Side-chain choices in a nanobody against a RelE/ParE family toxin

The target is a type II toxin-antitoxin system RelE/ParE family toxin from a Caldilineaceae bacterium, or possibly one domain of it: MFRLAWSKEVLNYLKDNQGLINQLELAFADLRQSSSGLPPYGIVDEGIGADHYIWRIHGHAILIRKGVDHGHPKLWSEAIKPIAPDFFE

The starting binder is a 116-residue nanobody: EVQLQASGGGLVQAGGSLRLSCAASRSISSMFKMGWYRQAPGKQRELVASILGDGSTDYPDSVKGRFAISRDNAENTVYLQMNSLKPEDTAVYYCNTIDGDFESFWGQGTQVTVSS

Here is the predicted structure of the unmutated complex.
């Protein structure tokens, strides 16, 4: 199981949207339980680097870093931005 | 690392009340968010109540007016007061946090069973 941390940037973006925080906590609980550290659902783009991917869920693109912290598997939600509806179907 | 221990579940008649407790291994006064979720057999886990560090709360319509989240910083404990319980509230209840270092932790569940 992965540990999971939120960056200050992500939480600052979400600070006025408690509902989205709560939805992302459920999604992140599922992500932490994956054996690979990759999402079990949604659209995933792994082409941005060895240790990073973008997870598209709940109308947002979330930058995730996968790695190890003090010998433990860990994921970081490093950035988030909304997805424009006209650009993604 | 934060450890969370949920307790207070049990069997209760419809219309009854229960109070769940979530004891934390670290001070809750600095935590960004604490919450209660539930999962019934064959269903996905769902939000029941959440509270941010500034005291603002969130509830789904299914429990609004019946359930109340609160915290006691002196006891390092978050509570869920559940009133007017219905058989549909039967589930395992889990507490969680985004702590002061912005890391997510989940407790073990406590079973709530509401008999008709």
């Amino acid at each position: 199981m992965f540990r999971l941390a939120w960056s200050k940037e992500v939480l600052n973006y979400l600070k006025d949207n408690q509902g989205l925080i709560n939805q992302l906590e459920l999604a992140f609980a599922d992500l932490r339980q994956s054996s690979s550290g990759l999402p079990p659902y949604g659209i995933v783009d792994e082409g941005i680097g060895a240790d990073h991917y973008i997870w598209r869920i709940h109308g947002h693109a979330i930058l995730i870093r996968k790695g190890v912290d003090h010998g433990h598997p860990k994921l970081w939600s490093e950035a988030i931005k909304p997805i424009a509806p006209d650009f993604f179907e | 690392e934060v450890q969370l221990q949920a307790s207070g579940g049990g069997l209760v008649q419809a219309g009854g009340s229960l109070r769940l407790s979530c004891a934390a291994s670290r001070s809750i006064s600095s935590m960004f968010k604490m919450g209660w979720y539930r999962q019934a057999p064959g269903k996905q886990r769902e939000l029941v109540a959440s509270i941010l560090g500034d005291g603002s709360t969130d509830y789904p319509d299914s429990v609004k007016g019946r359930f109340a989240i609160s915290r006691d910083n002196a006891e390092n404990t978050v509570y869920l007061q559940m009133n007017s319980l219905k058989p549909e509230d039967t589930a395992v209840y889990y507490c969680n946090t985004i702590d002061g270092d912005f890391e997510s932790f989940w407790g073990q569940g406590t079973q709530v069973t509401v008999s008709s």

The site combines a strand region of the target, including R3 to W6 and K74, with a helical surface that includes L11, Q18, I21, N22 and E25. In the binder's CDR3, F102 and S104 pair backbone to backbone with target W6 and L4. CDR1 and CDR2 face the helices, while framework residues cover target L26 and A29. Numbering is sequential along each chain and follows no antibody scheme.

Every structure and effect described here comes from computational prediction of the interface, not from measurement. Each step modifies the baseline, meaning the best design so far.

1. What happens when the starting binder takes F32V/I51L/E103S/S104H? Result: it becomes a far poorer predicted binder, with no reliable placement on the target. In the baseline, binder F32 rests against target L11 and I21, E103 forms salt bridges with target R3 and K74, and S104 hydrogen-bonds to target W6. Valine offers less nonpolar surface, serine has no charge, and histidine needs more room. Any of these could matter, and the step cannot separate them.

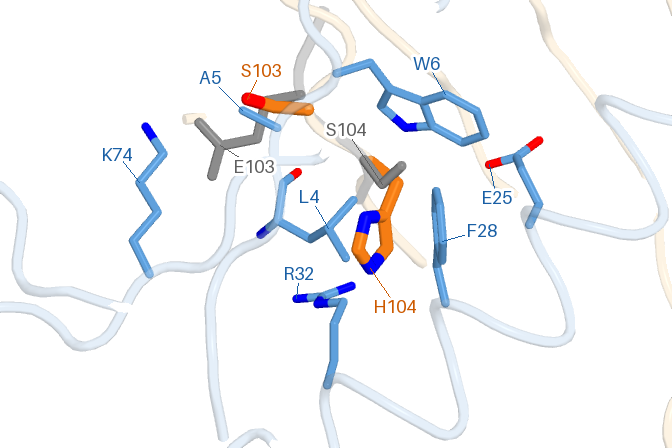
S104H and E103S, overlaid on the baseline pose near target L4, W6, E25 and K74, with old side chains gray, new ones orange and target residues blue. In every panel, a dashed line is a polar contact in that particular model; only those that persist from model to model count as bonds in the text.

2. What does T97R do in CDR3? Result: the variant is a much poorer predicted binder. Binder T97 only grazes target E25, so its contacts do not explain why the complex can no longer be modelled with confidence. Perhaps a long, charged side chain at the base of CDR3 disturbs the loop's shape.

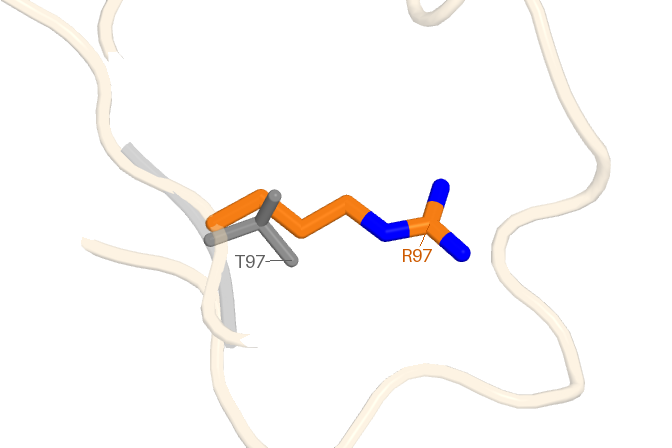
T97R on the baseline pose, with no target residue near enough to draw.

3. How does arginine fare in CDR2, as I51R? Result: predicted binding is about the same, and the baseline stays. Both isoleucine and arginine make only glancing contact with target Q18. A large change in chemistry probably passes here because the interface asks little of this side chain.

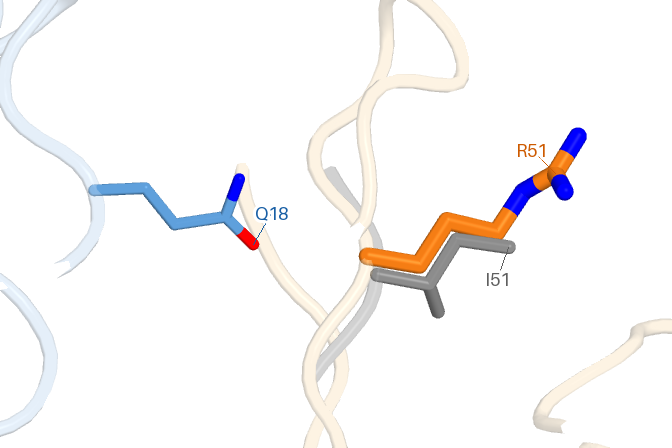
I51R beside target Q18.

4. What follows from K33Y in CDR1? Result: this is a poorer predicted binder. Binder K33 hydrogen-bonds to target N22 and forms a salt bridge with target E25. With tyrosine, the nanobody adopts a different pose, and the ring lies against target H52, R65 and E78. Tyrosine cannot replace the positive charge, which suggests that the lysine helps fix the binder's position on the helix.

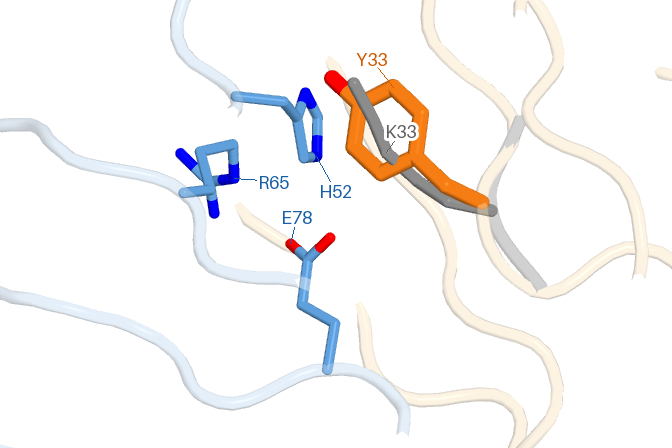
K33Y with target H52, R65 and E78, the old binder overlaid on the new pose.

5. What is the effect of S104D? Result: the design is a poorer predicted binder. Aspartate keeps serine's backbone pairing with target L4 and its hydrogen bond to target W6, and adds packing against W6. However, it also puts a negative charge close to target E25. Repulsion between the acids plausibly outweighs the added contact.

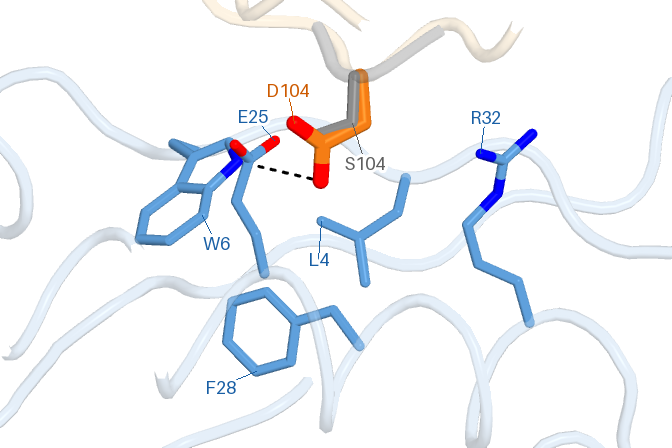
S104D among target L4, W6, E25, F28 and R32.

6. What comes of exchanging an acid for a ring with D58Y? Result: it is a comparable predicted binder, and the substitution is not kept. Binder D58 lies against target Q18 and hydrogen-bonds to target N22. Tyrosine gives up that bond but covers both Q18 and G19, so the new packing may roughly repay the polar loss.

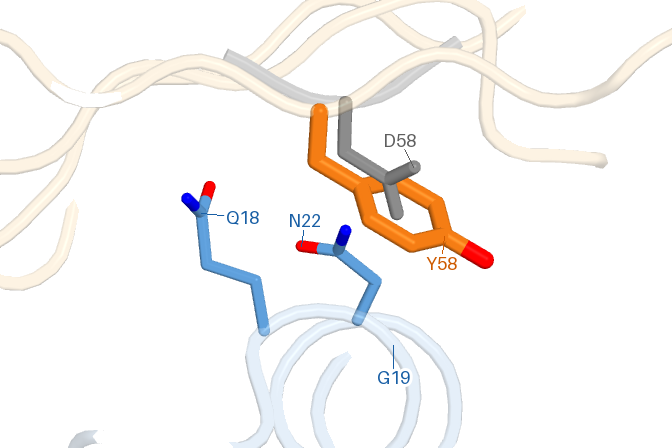
D58Y with target Q18, G19 and N22.

7. How does K33E/S50H/S56T/E103Y compare with the baseline? Result: it is a far poorer predicted binder, and its position on the target is uncertain. K33E puts an acid where lysine paired with target E25, while E103Y removes the acid that paired with target R3 and K74. S50H also replaces a small hydrogen-bonding partner of target Q18 and N22. Lost charge complementarity is a reasonable guess, though no substitution is isolated.

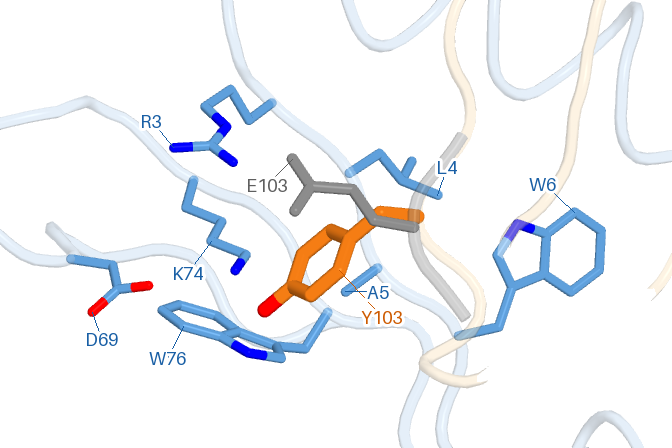
E103Y on the baseline pose, near target R3, A5, K74 and W76.

8. What does one added hydroxyl, F102Y, do? Result: the variant is a better predicted binder and becomes the baseline. Like phenylalanine, tyrosine pairs its backbone with target W6 and sets its ring against target W6, K8 and L11. These unchanged contacts do not explain the gain. A ring with a polar tip may simply suit a patch where nonpolar residues meet a lysine.

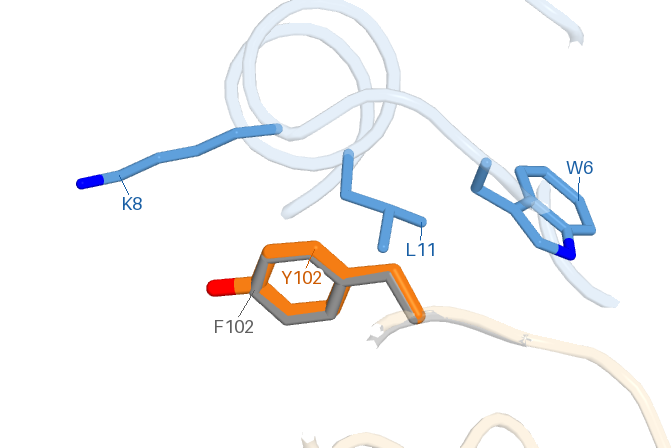
F102Y against target W6, K8 and L11.

9. With Y102 carried forward, where does S50G/I51P/S56T/Y102Q lead? Result: it gives a poorer predicted binder. Binder Q102 keeps the backbone pairing and adds a hydrogen bond to the backbone of target W6, but loses the ring's packing against that residue. In CDR2, G50 bonds only to target N22, through its backbone, while P51 and the T56 backbone engage target Q18. Elsewhere, binder I98 gains contact with target I21, but L52 and D58 leave target Q18, and K33 loses its bond to target N22. The gains apparently fail to cover losses spread across the CDRs.

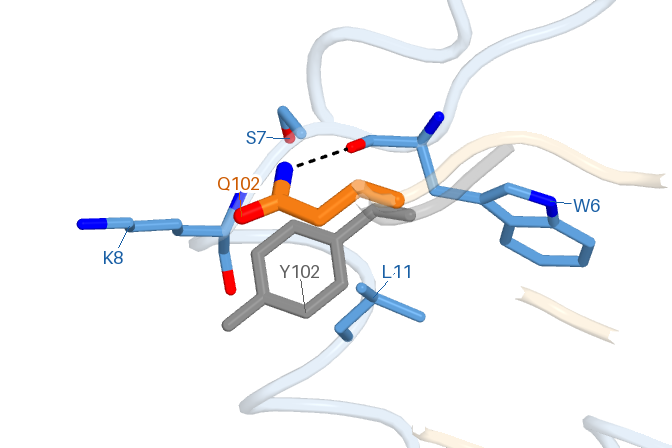
Y102Q with target W6, S7, K8 and L11.

10. What about exchanging one nonpolar side chain for another, I98M? Result: a much poorer predicted binder emerges, without a dependable pose. Binder I98 nestles among target W6, L11 and E25, where strand and helices meet. Methionine is similar in volume but longer, unbranched and more flexible, so this spot seems to select for shape as well as nonpolar character.

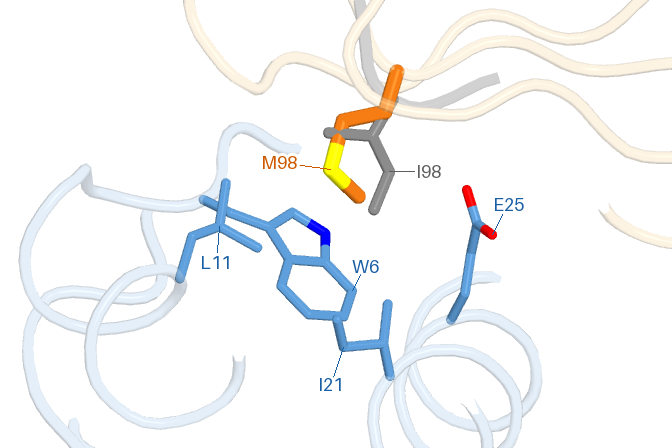
I98M among target W6, L11, I21 and E25.

11. How does the binder respond to L52Q/D58S/Y102F/S104V? Result: it is a far poorer predicted binder and cannot be placed with confidence. Baseline S104 hydrogen-bonds to target W6 and E25, alongside backbone bonds to target L4 and R32, and valine has no hydroxyl to offer. L52Q and D58S alter the binder's cover over target Q18. Y102F reverses the gain of step 8, but the shares of the other substitutions are unknown.

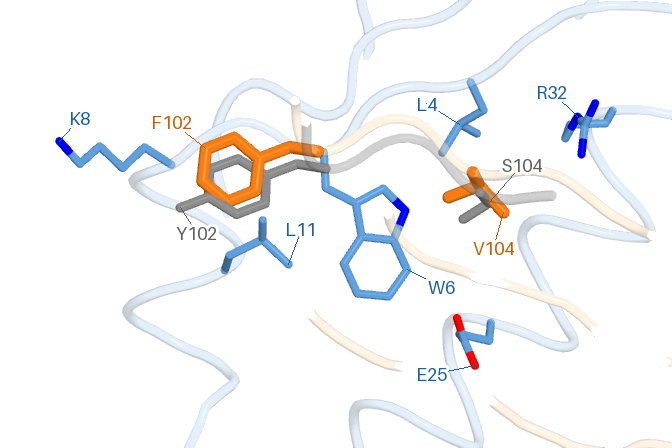
Y102F and S104V with target L4, W6, K8, L11, E25 and R32.

12. What does F32M/L52V/Y102F/E103D produce? Result: the design is a much poorer predicted binder, with no trustworthy pose. Each substitution keeps its broad chemical class but changes the geometry. Methionine removes the ring facing target L11 and I21, valine has less reach toward target Q18, and aspartate has less toward target R3 and K74. Together with the loss of the Y102 hydroxyl, several modest mismatches may add up.

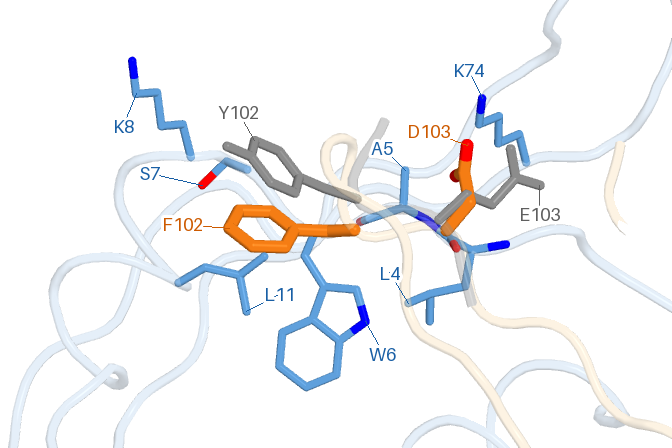
Y102F and E103D on the baseline pose, near target A5, W6, K8, L11 and K74.

13. What happens with I98K, close to target E25? Result: this is a far poorer predicted binder. A salt bridge is imaginable, but no credible complex emerges to support one. Binder I98 also contacts target W6 and L11, and burying a charge beside these nonpolar residues is likely to be costly. Like methionine, lysine also lacks isoleucine's compact branching.

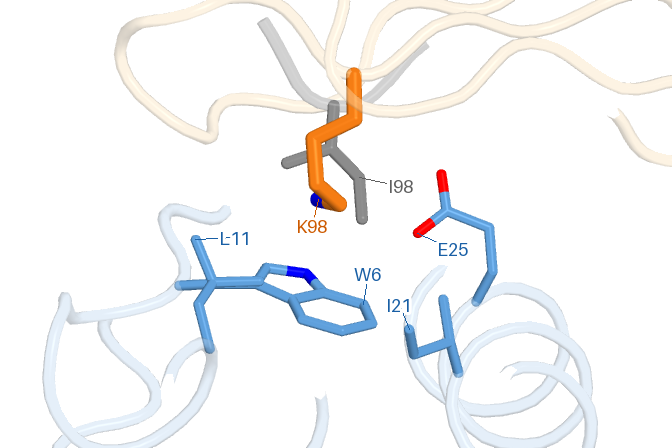
I98K with target W6, L11, I21 and E25.

14. How does F32N/S56L/T97N/I98Y turn out? Result: it makes a much poorer predicted binder, whose placement is unresolved. Binder F32 and I98 together cover the nonpolar patch of target W6, L11 and I21. Asparagine makes position 32 small and polar, while tyrosine makes position 98 bulky. Either could spoil the fit, and the other substitutions cannot be ruled out.

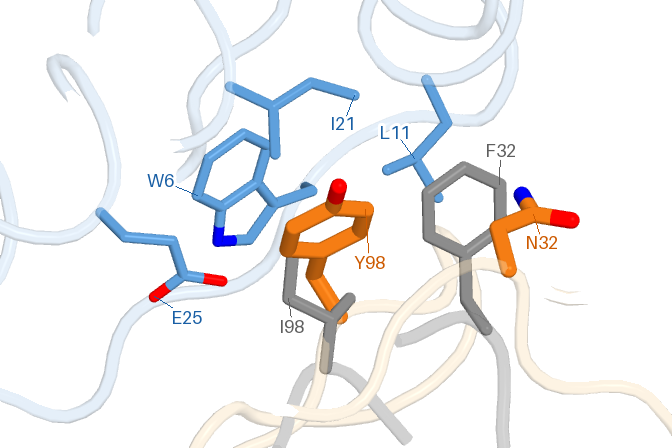
I98Y and F32N facing target W6, L11, I21 and E25.

15. What does S104M do by itself? Result: the variant is a far poorer predicted binder and has no convincing pose. Serine allows close backbone pairing with target L4 while bonding to target W6 and E25. Methionine is larger and lacks the hydroxyl. Taken with S104D, this suggests a need for a small, neutral, hydrogen-bonding side chain.

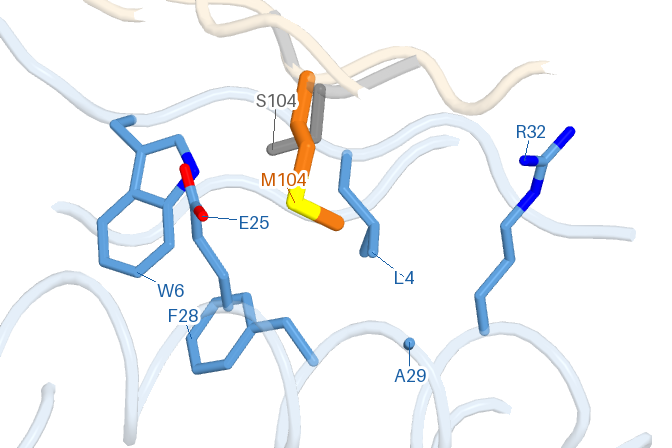
S104M near target L4, W6, E25, F28, A29 and R32.

16. What is the outcome of S56A/T97P/Y102F/F105I? Result: it is a much poorer predicted binder, with an uncertain binding position. Binder S56 only brushes target Q18, as T97 does target E25 and F105 does target R3 and R32, so direct contacts explain little. Beyond the reversal at 102, proline removes a backbone NH and restricts the chain, which might distort CDR3.

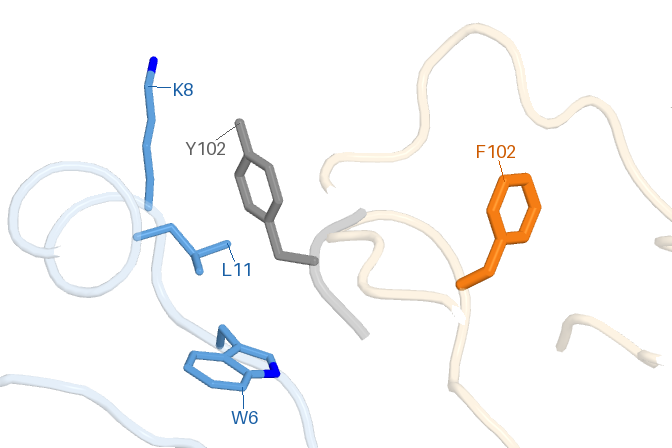
Y102F on the baseline pose beside target W6, K8 and L11.

17. How does F32L fare alone? Result: it yields a far poorer predicted binder. Phenylalanine lies against both L11 and I21 of the target, whereas leucine scarcely reaches L11 and loses I21. Nonpolar character alone appears insufficient, and spanning this patch probably takes the length and breadth of a ring.

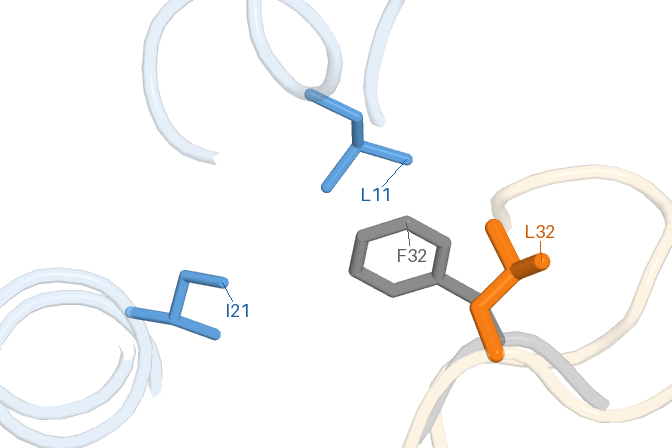
F32L with target L11 and I21.

18. What does a larger side chain, I98W, bring? Result: the design is a much poorer predicted binder, and no reliable complex is modelled. Tryptophan probably overfills the space that isoleucine occupies among target W6, L11 and E25. Methionine, lysine and tryptophan all extend farther than isoleucine, so their shared outcome points to a tight space.

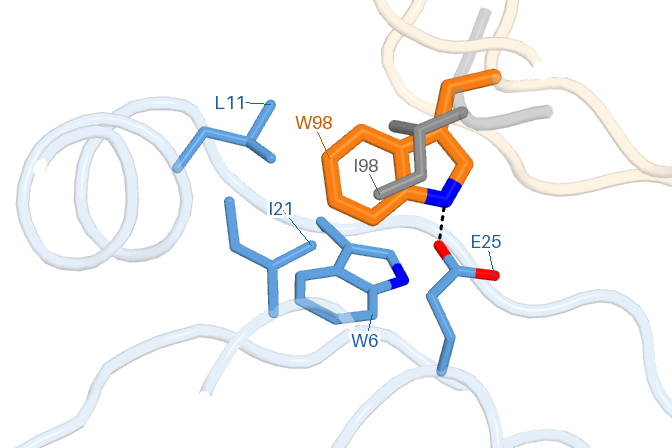
I98W among target W6, L11, I21 and E25.

19. What follows from S29A/F32Y/M34I/G53N? Result: this is a better predicted binder, and all four substitutions enter the baseline. Binder Y32 preserves the ring's contact with target L11 and I21. Positions 29, 34 and 53 have no persistent target contact before or after, while the unchanged binder S56 gains a hydrogen bond to target Q18. A subtle adjustment of the loops is possible, but no single substitution can take the credit.

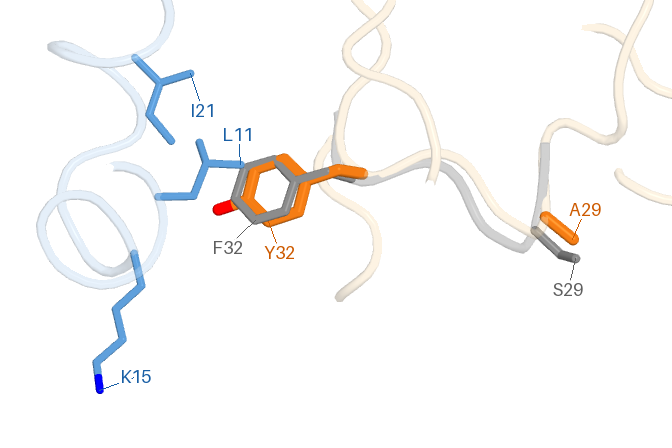
F32Y and S29A, with target L11, K15 and I21.

The best design overall comes from step 19 and carries S29A/F32Y/M34I/G53N/F102Y. It is a far better predicted binder than the start, and its interface is modelled with confidence.

Its sequence is: EVQLQASGGGLVQAGGSLRLSCAASRSIASMYKIGWYRQAPGKQRELVASILNDGSTDYPDSVKGRFAISRDNAENTVYLQMNSLKPEDTAVYYCNTIDGDYESFWGQGTQVTVSS

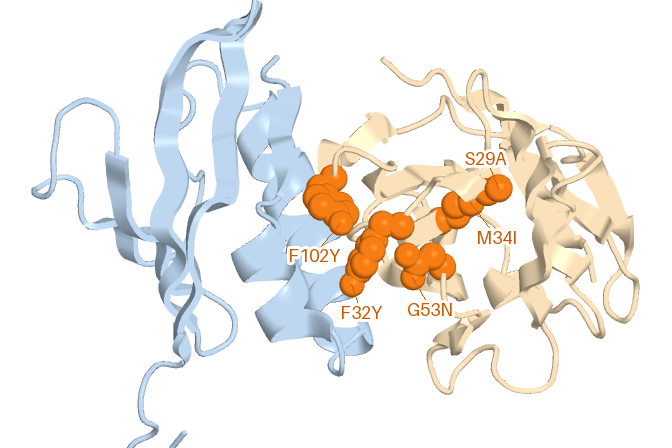
The whole final complex, with the target pale blue, the binder pale orange and side chains that differ from the start as orange spheres.

What, then, does this target want from a binder? Along the target's strand, the predictions favor a CDR3 that pairs its backbone with target L4 and W6. They prefer tyrosine at binder position 102 and a small, neutral serine at 104. Binder E103 complements target R3 and K74, although it is only ever changed alongside other residues. Over the nonpolar patch of target W6, L11 and I21, they favor compact isoleucine at 98 and an aromatic ring at 32.

Along the target's helical surface, the favored design sets a positive K33 against target E25, supported by binder N96. Binder S50, S56 and D58 supply hydrogen bonds around target Q18 and N22, and framework Y37, R45, L47 and W106, never varied here, complete the surface. Binder positions 51 and 58 show some latitude, accepting arginine and tyrosine respectively.

The predictions argue against longer or bulkier side chains at 98, an acid or added bulk at 104, and arginine at 97. They also disfavor giving up the ring at 32 or the positive charge at 33.